# A nanobody (VHH) against putative aminotransferase A

Target, putative aminotransferase A from Bacillota (possibly one domain of it): MTSDLSVYETNMNLLYDKLTALGFEVERPGGTFYIFPKALEEDANAFCMKAREFDLLLVPSDSFGVKGYVRLAYCIDTEKVKRSLPALEKLAAAYRK

Starting binder, a nanobody numbered sequentially along its chain: QVQLQESGGGLVQAGSSLRLACAATGSSRIFHIMGWYRQAPGKQRGMVAIITDGGSARYADSVKGRFTISRDNAKNTVYLQMNSLKPEDTATYYCHADRFDDSGLISGADDYWGQGTQVTVSS

Backbone model:
Amino acid sequence: MTSDLSVYETNMNLLYDKLTALGFEVERPGGTFYIFPKALEEDANAFCMKAREFDLLLVPSDSFGVKGYVRLAYCIDTEKVKRSLPALEKLAAAYRK
Amino acid sequence: QVQLQESGGGLVQAGSSLRLACAATGSSRIFHIMGWYRQAPGKQRGMVAIITDGGSARYADSVKGRFTISRDNAKNTVYLQMNSLKPEDTATYYCHADRFDDSGLISGADDYWGQGTQVTVSS
Repeated sequence: MTSDLSVYETNMNLLYDKLTALGFEVERPGGTFYIFPKALEEDANAFCMKAREFDLLLVPSDSFGVKGYVRLAYCIDTEKVKRSLPALEKLAAAYRK
Repeated sequence: QVQLQESGGGLVQAGSSLRLACAATGSSRIFHIMGWYRQAPGKQRGMVAIITDGGSARYADSVKGRFTISRDNAKNTVYLQMNSLKPEDTATYYCHADRFDDSGLISGADDYWGQGTQVTVSS
């Protein structure tokens, strides 16, 4: 039986590695169940609405007192995390010029 | 509509214990993450302790070994047992709850905050 902490660390590493590879400004989480990449446009709400086009249900981090970032929870099923990685690629590609 | 109600704050001396509780009303569905954040005047709101619906918990380094988070899913309530309180624990403590939209690939749809409860620790 894999512990929840081991699963969450796997999930966090998958997301962190993909986000950094795609060029997101993001800090590796140390003590939460969330990772906070910087939105790829100034309006984090607009970025979150764009992400929904790829089934990524990102949330602005404004309620945590940090503007311009979005929140991804990684205490979820690893299969969902793995399926999100190509969606993150498509999202980032929508902002590349 | 979901409302979070904190209780258990107060003024205590250093070394004392307090137990905070936060009850969620307006939804019978449990939250994926519940937790406690705190904010002292002039400081940013910071995570204190968070816990998943499966019981996995994480703590800020400053409270590890002194604070214990727990939850009762049947009551939709999260608790924070705060032992060995220090003056630097003085803050407004906010309950936070987050319920994911599982229809998407990565979920974080609805989060809610309580109004806060004051904890003051005198030396």

All structures and effects described here were computed, and none was measured by experiment.

## CDR3 positions 104 and 106

Trial 1 made a single mutation in the binder's CDR3, Ile106→Leu. Compared with the baseline, here the starting design, the modelled interaction got much stronger, and the mutant became the new baseline. Ile106 had packed against the target's Leu15, Leu72 and Ser84. Leu106 kept those neighbours and added Leu56, Leu58 and Leu88. The side chains are equal in size, so the different branching of leucine probably suited this apolar pocket better.

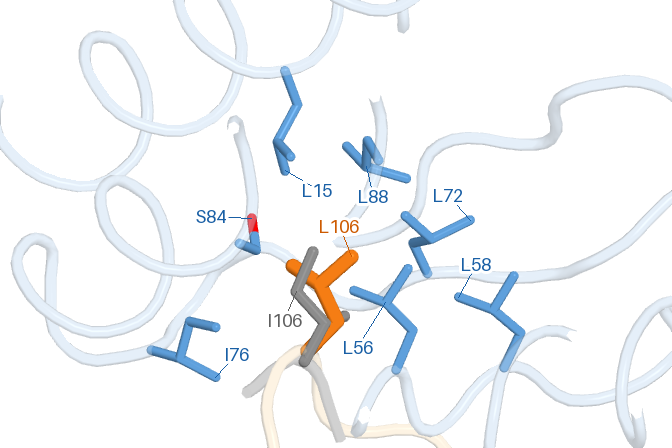
Ile106→Leu beside target residues Leu15, Leu56, Leu58, Leu72, Ile76, Ser84 and Leu88, with the old side chain in gray, the new one in orange and the target in blue. The close-ups each come from a single predicted structure, whose polar contacts are dashed; only those that persist from model to model count as bonds in the text.

Trial 2 combined Gly104→Leu with Leu106→Phe, both in CDR3. The pair was predicted to be severely damaging, and the baseline stayed as it was. Phe106 still lay against Leu15, Leu56, Leu72 and Ser84 and reached Ile76, but it lost Leu58 and Leu88. Leu104 touched Leu57, while the hydrogen bond from the backbone of Gly104 to the target's Lys80 disappeared. Binder residues Asp101, Gly108 and Trp113 also lost contacts. The added bulk may have shifted the loop, though the two mutations cannot be judged separately.

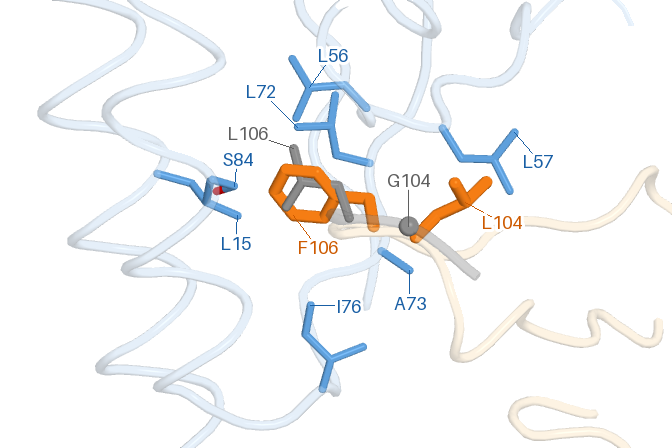
Leu106→Phe and Gly104→Leu near target residues Leu15, Leu56, Leu57, Leu72, Ala73, Ile76 and Ser84.

## Around the target's Arg71

Trial 3 brought together Ser28→Thr in CDR1 with Asp98→Ala and Ser107→Gly in CDR3. The modelled interaction became much weaker, so the baseline was kept. Ser28 had no steady contact with the target and Ser107 only a slight one. Asp98, by contrast, formed a salt bridge with the target's Arg71 and a hydrogen bond with Tyr34. Alanine can do neither, which is a likely contributor, but the model gave no reliable placement for the variant and the three mutations were not separated.

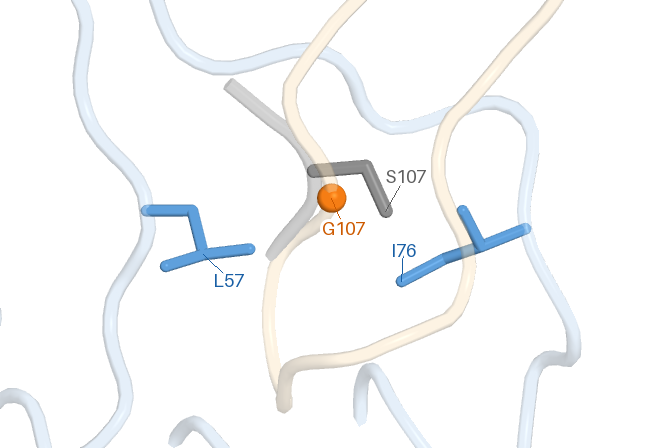
Ser107→Gly near target residues Leu57 and Ile76.

Trial 4 paired Ala109→Gly with Asp111→Ile near the end of CDR3. Together they were predicted to be advantageous, and they were carried forward as the new baseline. Residue 109 made only light contact with Val59 and Arg71 in either form. Asp111 gave up its hydrogen bond to Ser63 and its salt bridge with Arg71, whereas Ile111 packed against the target's Phe64. That apolar contact may have offset the lost charge pairing, but the gain belongs to the pair.

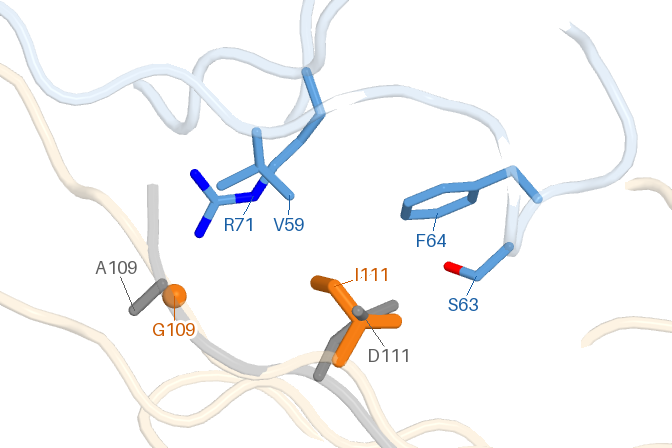
Asp111→Ile and Ala109→Gly beside target residues Val59, Ser63, Phe64 and Arg71.

Trial 5 changed the same two positions again, with Gly109→Leu and Ile111→Thr. This combination was predicted to be strongly damaging and was not kept. Gly109 had sat lightly against Val59 and Arg71, and Ile111 had covered Phe64. No dependable arrangement emerged for the mutant, so its new contacts are unknown. Leucine may simply be too large at 109, but the threonine could also have contributed.

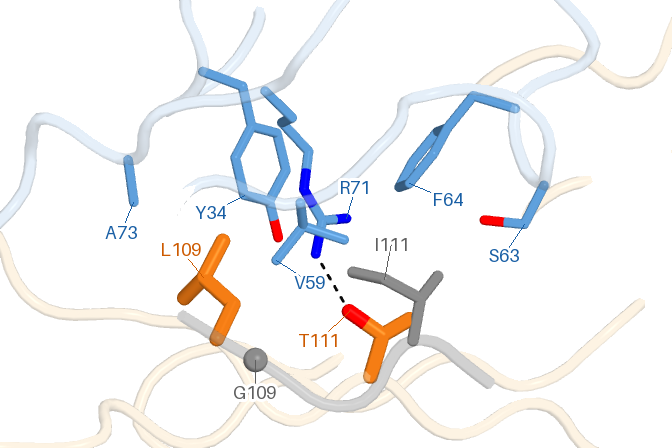
Gly109→Leu and Ile111→Thr near target residues Tyr34, Val59, Ser63, Phe64, Arg71 and Ala73.

Trial 6 introduced Ser107→Ile and Gly108→Val, neighbours in CDR3. The modelled interaction weakened greatly, leaving the baseline in place. In the baseline, the backbone of Ser107 hydrogen-bonded to Arg71, and Gly108 lay lightly against Leu57, Val59 and Arg71. The model could not place the mutant with confidence. Two bulky side chains where the chain runs close to the target were probably hard to accommodate, though their shares are unknown.

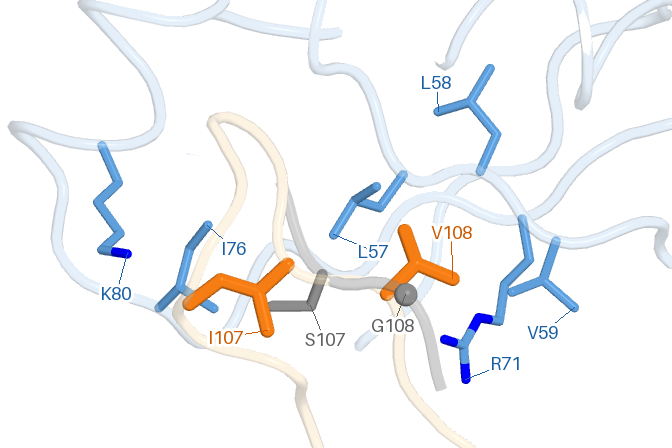
Ser107→Ile and Gly108→Val near target residues Leu57, Leu58, Val59, Arg71, Ile76 and Lys80.

Trial 7 tested Asp98→Asn alone in CDR3. It was predicted to be highly damaging, and the baseline did not change. Asp98 had packed on and hydrogen-bonded to Tyr34 while forming a salt bridge with Arg71. Asparagine is nearly the same size but carries no negative charge, so the loss of charge pairing is the likeliest cause. The mutant's own pose was too uncertain to show what replaced these contacts.

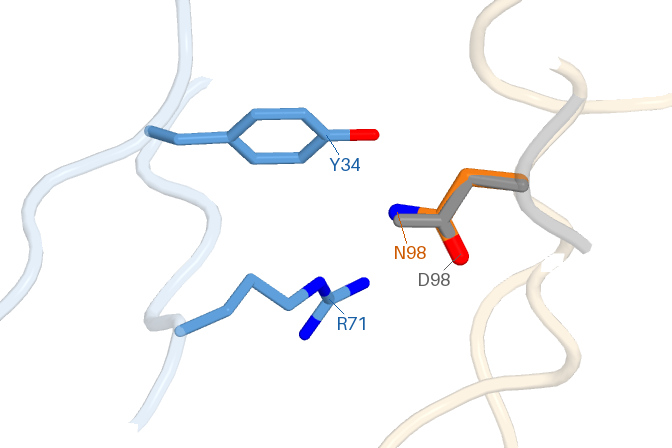
Asp98→Asn, with the variant laid onto the earlier design's pose, near target residues Tyr34 and Arg71.

## CDR2, CDR1 and the target's Phe33

Trial 8 joined Ser56→Ala in CDR2 with Ser103→Asp and Ile111→Asp in CDR3. The modelled interaction was much weaker, and the set was dropped. Ala56 packed on the target's Leu5, and Asp111 made a hydrogen bond to Ser63 and a salt bridge with Arg71. Position 103 moved from slight contact with Asp55 and Leu57 to none that was steady. Asp103 may have been repelled by the like charge of the target's Asp55, but the contacts alone do not account for so large a drop.

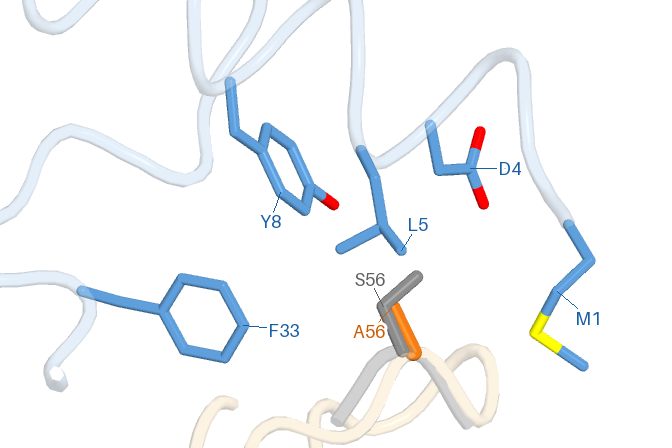
Ser56→Ala near target residues Met1, Asp4, Leu5, Tyr8 and Phe33.

Trial 9 combined Ser56→Phe and Tyr59→Ile in CDR2 with Phe100→Tyr in CDR3. These were predicted to be very damaging as a group, so the baseline stood. Phe56 gained packing on Tyr8 and Phe33, and Ile59 lost a faint contact with Gly31. Tyr100 stayed against Ala73 and Ile76 but left Cys75. Tyrosine's hydroxyl may have been unwelcome in that mostly apolar spot, yet these modest changes do not explain the size of the effect.

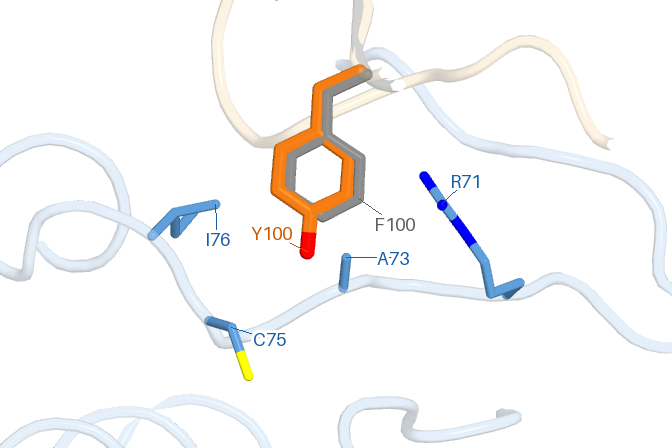
Phe100→Tyr near target residues Arg71, Ala73, Cys75 and Ile76.

Trial 10 made one mutation in CDR1, Ile33→Val. It was predicted to be tolerated, with essentially no change, and the baseline was retained. Ile33 had packed on Phe33, Tyr34 and Cys75 of the target; Val33 held on to Phe33 only. Valine is slightly smaller but still apolar, which may be enough at this position.

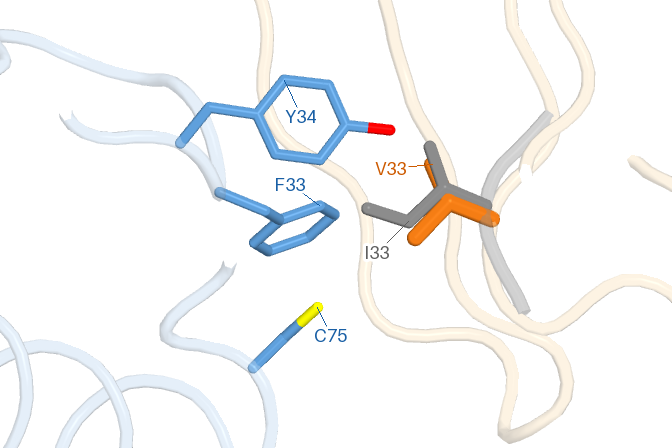
Ile33→Val near target residues Phe33, Tyr34 and Cys75.

Trial 11 grouped Ser56→Ala and Arg58→Lys in CDR2 with Ile111→Asp in CDR3. The group was predicted to be tolerated, about level with the baseline, which was not replaced. Lys58 kept its place on Phe33, and its side chain hydrogen-bonded to the backbone of Thr32 and to Tyr74. Keeping the positive charge probably helped. Asp111 again paired with Arg71. Since Ala56 and Asp111 were both present here, Asp103 becomes the main suspect in trial 8, although Lys58 also differed.

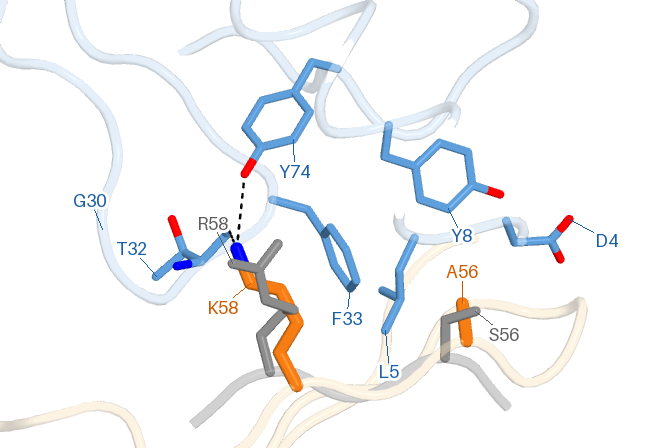
Arg58→Lys and Ser56→Ala near target residues Asp4, Leu5, Tyr8, Gly30, Thr32, Phe33 and Tyr74.

## CDR3 from position 104 to 111

Trial 12 carried Leu106→Lys and Gly109→Ser. The modelled interaction became much weaker, and neither mutation was kept. Leu106 had packed on Leu56, Leu72 and Ser84, but Lys106 only grazed Leu57. A charged side chain is a poor match for this apolar pocket, the probable main problem. Backbone hydrogen bonds from Gly104 to Lys80, and between Leu105 and both Asp55 and Leu57, were lost too. Serine's share is unresolved.

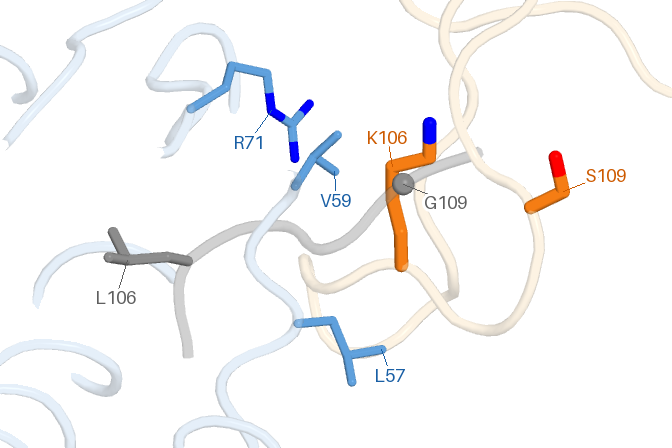
Leu106→Lys and Gly109→Ser, with the old binder laid onto the new pose, near target residues Leu57, Val59 and Arg71.

Trial 13 put in Gly104→Trp, Leu105→Arg and Ile111→Glu. The trio was predicted to be severely damaging, and the baseline remained. Leu105 had packed on Asp55, Leu56, Arg83 and Ser84 and shared backbone hydrogen bonds with Asp55 and Leu57. Arg105 would bring a positive charge near the target's Arg83, a plausible source of repulsion. With no trustworthy pose and three simultaneous mutations, the cause stays open.

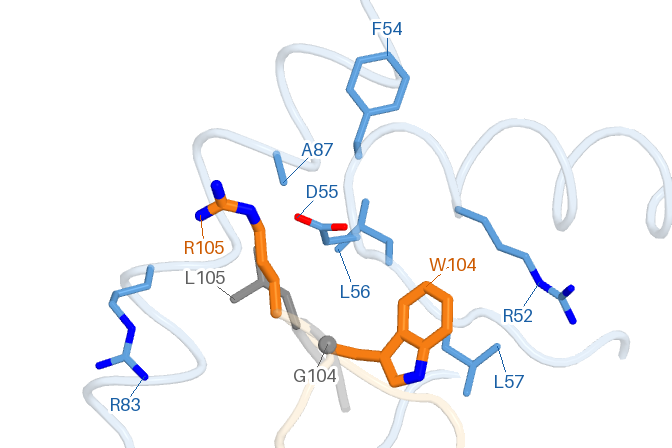
Leu105→Arg and Gly104→Trp near target residues Arg52, Phe54, Asp55, Leu56, Leu57, Arg83 and Ala87.

## CDR2 position 58 and CDR3 position 100

Trial 14 paired Arg58→Leu in CDR2 with Phe100→Gly in CDR3. The modelled interaction got plainly weaker, so the pair was set aside. Leu58 still covered Gly31, Thr32 and Phe33 and added Leu5. Gly100 had no steady contact where Phe100 had packed on Ala73, Cys75 and Ile76. Losing that apolar side chain is the likelier reason, but losing arginine's charge cannot be excluded.

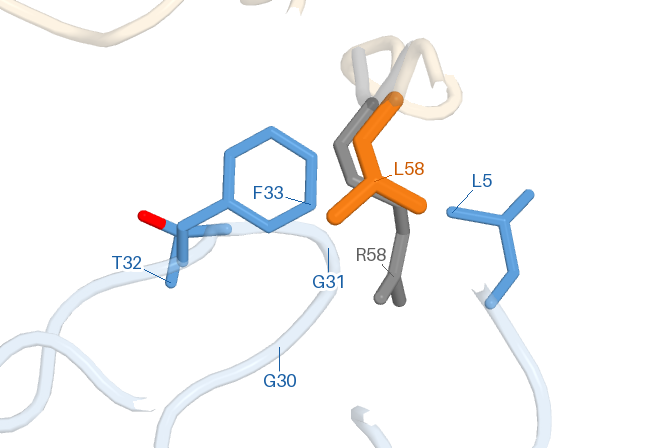
Arg58→Leu near target residues Leu5, Gly30, Gly31, Thr32 and Phe33.

Trial 15 combined Arg58→Ile with Asp98→Tyr and Phe100→Met in CDR3. It was predicted to be strongly damaging, and the baseline was unchanged. Tyr98 packed on Tyr34, Ala73 and Cys75 but could not replace the salt bridge with Arg71, probably a substantial loss. Met100 touched only Ile76, while Ile58 kept Gly31 and Phe33 and gained Leu5. The three effects remain entangled.

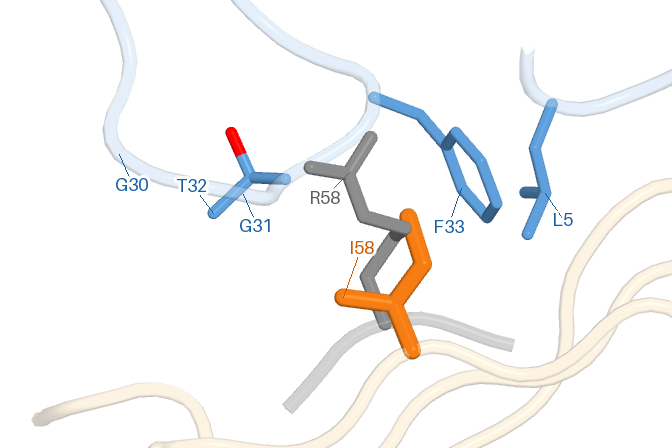
Arg58→Ile near target residues Leu5, Gly30, Gly31, Thr32 and Phe33.

## CDR3 between the target's Ala73 and Asp55

Trial 16 introduced Arg99→Leu, Phe100→Leu and Ile111→Asp. As a set they were predicted to be advantageous, and they became the new baseline. Residue 99 had no steady target contact before or after. Leu100 packed on Ala73 alone, less than Phe100 had. Asp111 regained its hydrogen bond to Ser63 and its salt bridge with Arg71, a favourable pairing of opposite charges that may have contributed. The trial does not show which mutation mattered most.

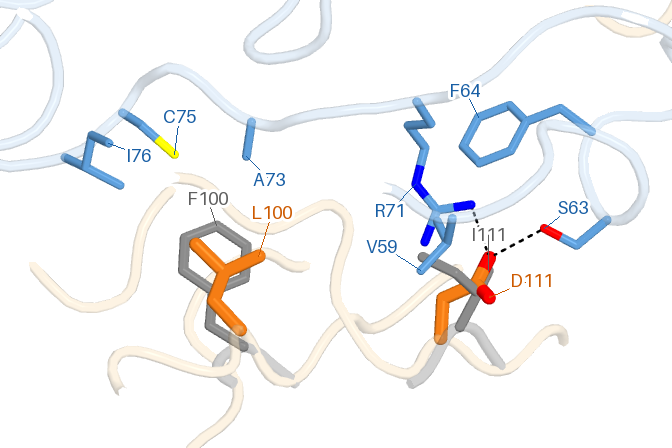
Ile111→Asp and Phe100→Leu near target residues Val59, Ser63, Phe64, Arg71, Ala73, Cys75 and Ile76.

Trial 17 joined Ser56→Asn in CDR2 with Leu105→Gly and Gly109→Ala in CDR3. The modelled interaction fell sharply, and the baseline was kept. Asn56 exchanged a hydrogen bond to Asp4 for packing on Tyr8. Gly105 lost the packing on Asp55, Arg83 and Ser84 along with the backbone pairing to Asp55, and Ala109 lost a backbone hydrogen bond to Arg71. Removing leucine's side chain is the probable major loss, though it was not tested alone.

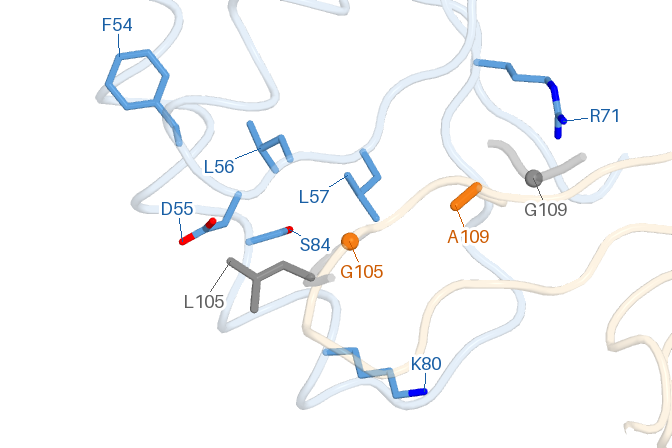
Leu105→Gly and Gly109→Ala near target residues Phe54, Asp55, Leu56, Leu57, Arg71, Lys80 and Ser84.

## The final design

The best design overall was the one from trial 16, with a modelled interaction much stronger than the starting binder's. It differs from the start by Arg99→Leu, Phe100→Leu, Ile106→Leu and Ala109→Gly; position 111 is aspartate again, as it was at the outset.

Final binder: QVQLQESGGGLVQAGSSLRLACAATGSSRIFHIMGWYRQAPGKQRGMVAIITDGGSARYADSVKGRFTISRDNAKNTVYLQMNSLKPEDTATYYCHADLLDDSGLLSGGDDYWGQGTQVTVSS

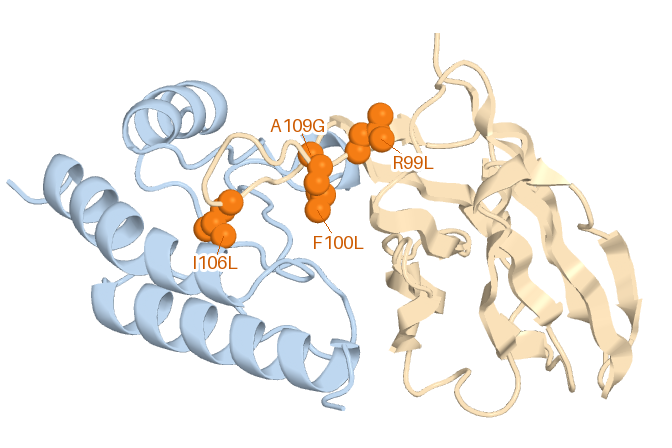
The whole final complex, with the target in pale blue, the binder in pale orange and the side chains that differ from the start as orange spheres.

## What this target wants from a binder

The predictions favor a CDR3 that does most of the work. Position 98 calls for aspartate, facing the target's Arg71 and Tyr34: asparagine alone was heavily penalized, and alanine and tyrosine appeared only in failing combinations. Position 106 favors leucine in the apolar pocket around Leu56 and Leu72. It beat isoleucine directly, while phenylalanine and lysine failed alongside other mutations.

Leucine at 105 and glycine at 104 also look worth keeping, as do small residues at 107 and 108, though every test there involved several mutations. Position 109 accepted glycine or alanine in successful designs; leucine and serine there are doubtful. Position 111 worked as aspartate, facing Arg71, or as isoleucine, against Phe64. An apolar residue suits position 100, where both phenylalanine and leucine served, but methionine failed in company, so being apolar may not suffice.

In CDR1, isoleucine or valine at 33 suits the target's Phe33. In CDR2, a positive charge at 58 is the safer choice, and a small residue such as serine or alanine fits at 56. The main things to avoid are losing the negative charge at 98 and placing a charge at 106; added bulk at 104, 107 or 108 and a negative charge at 103 also look risky, with less certainty.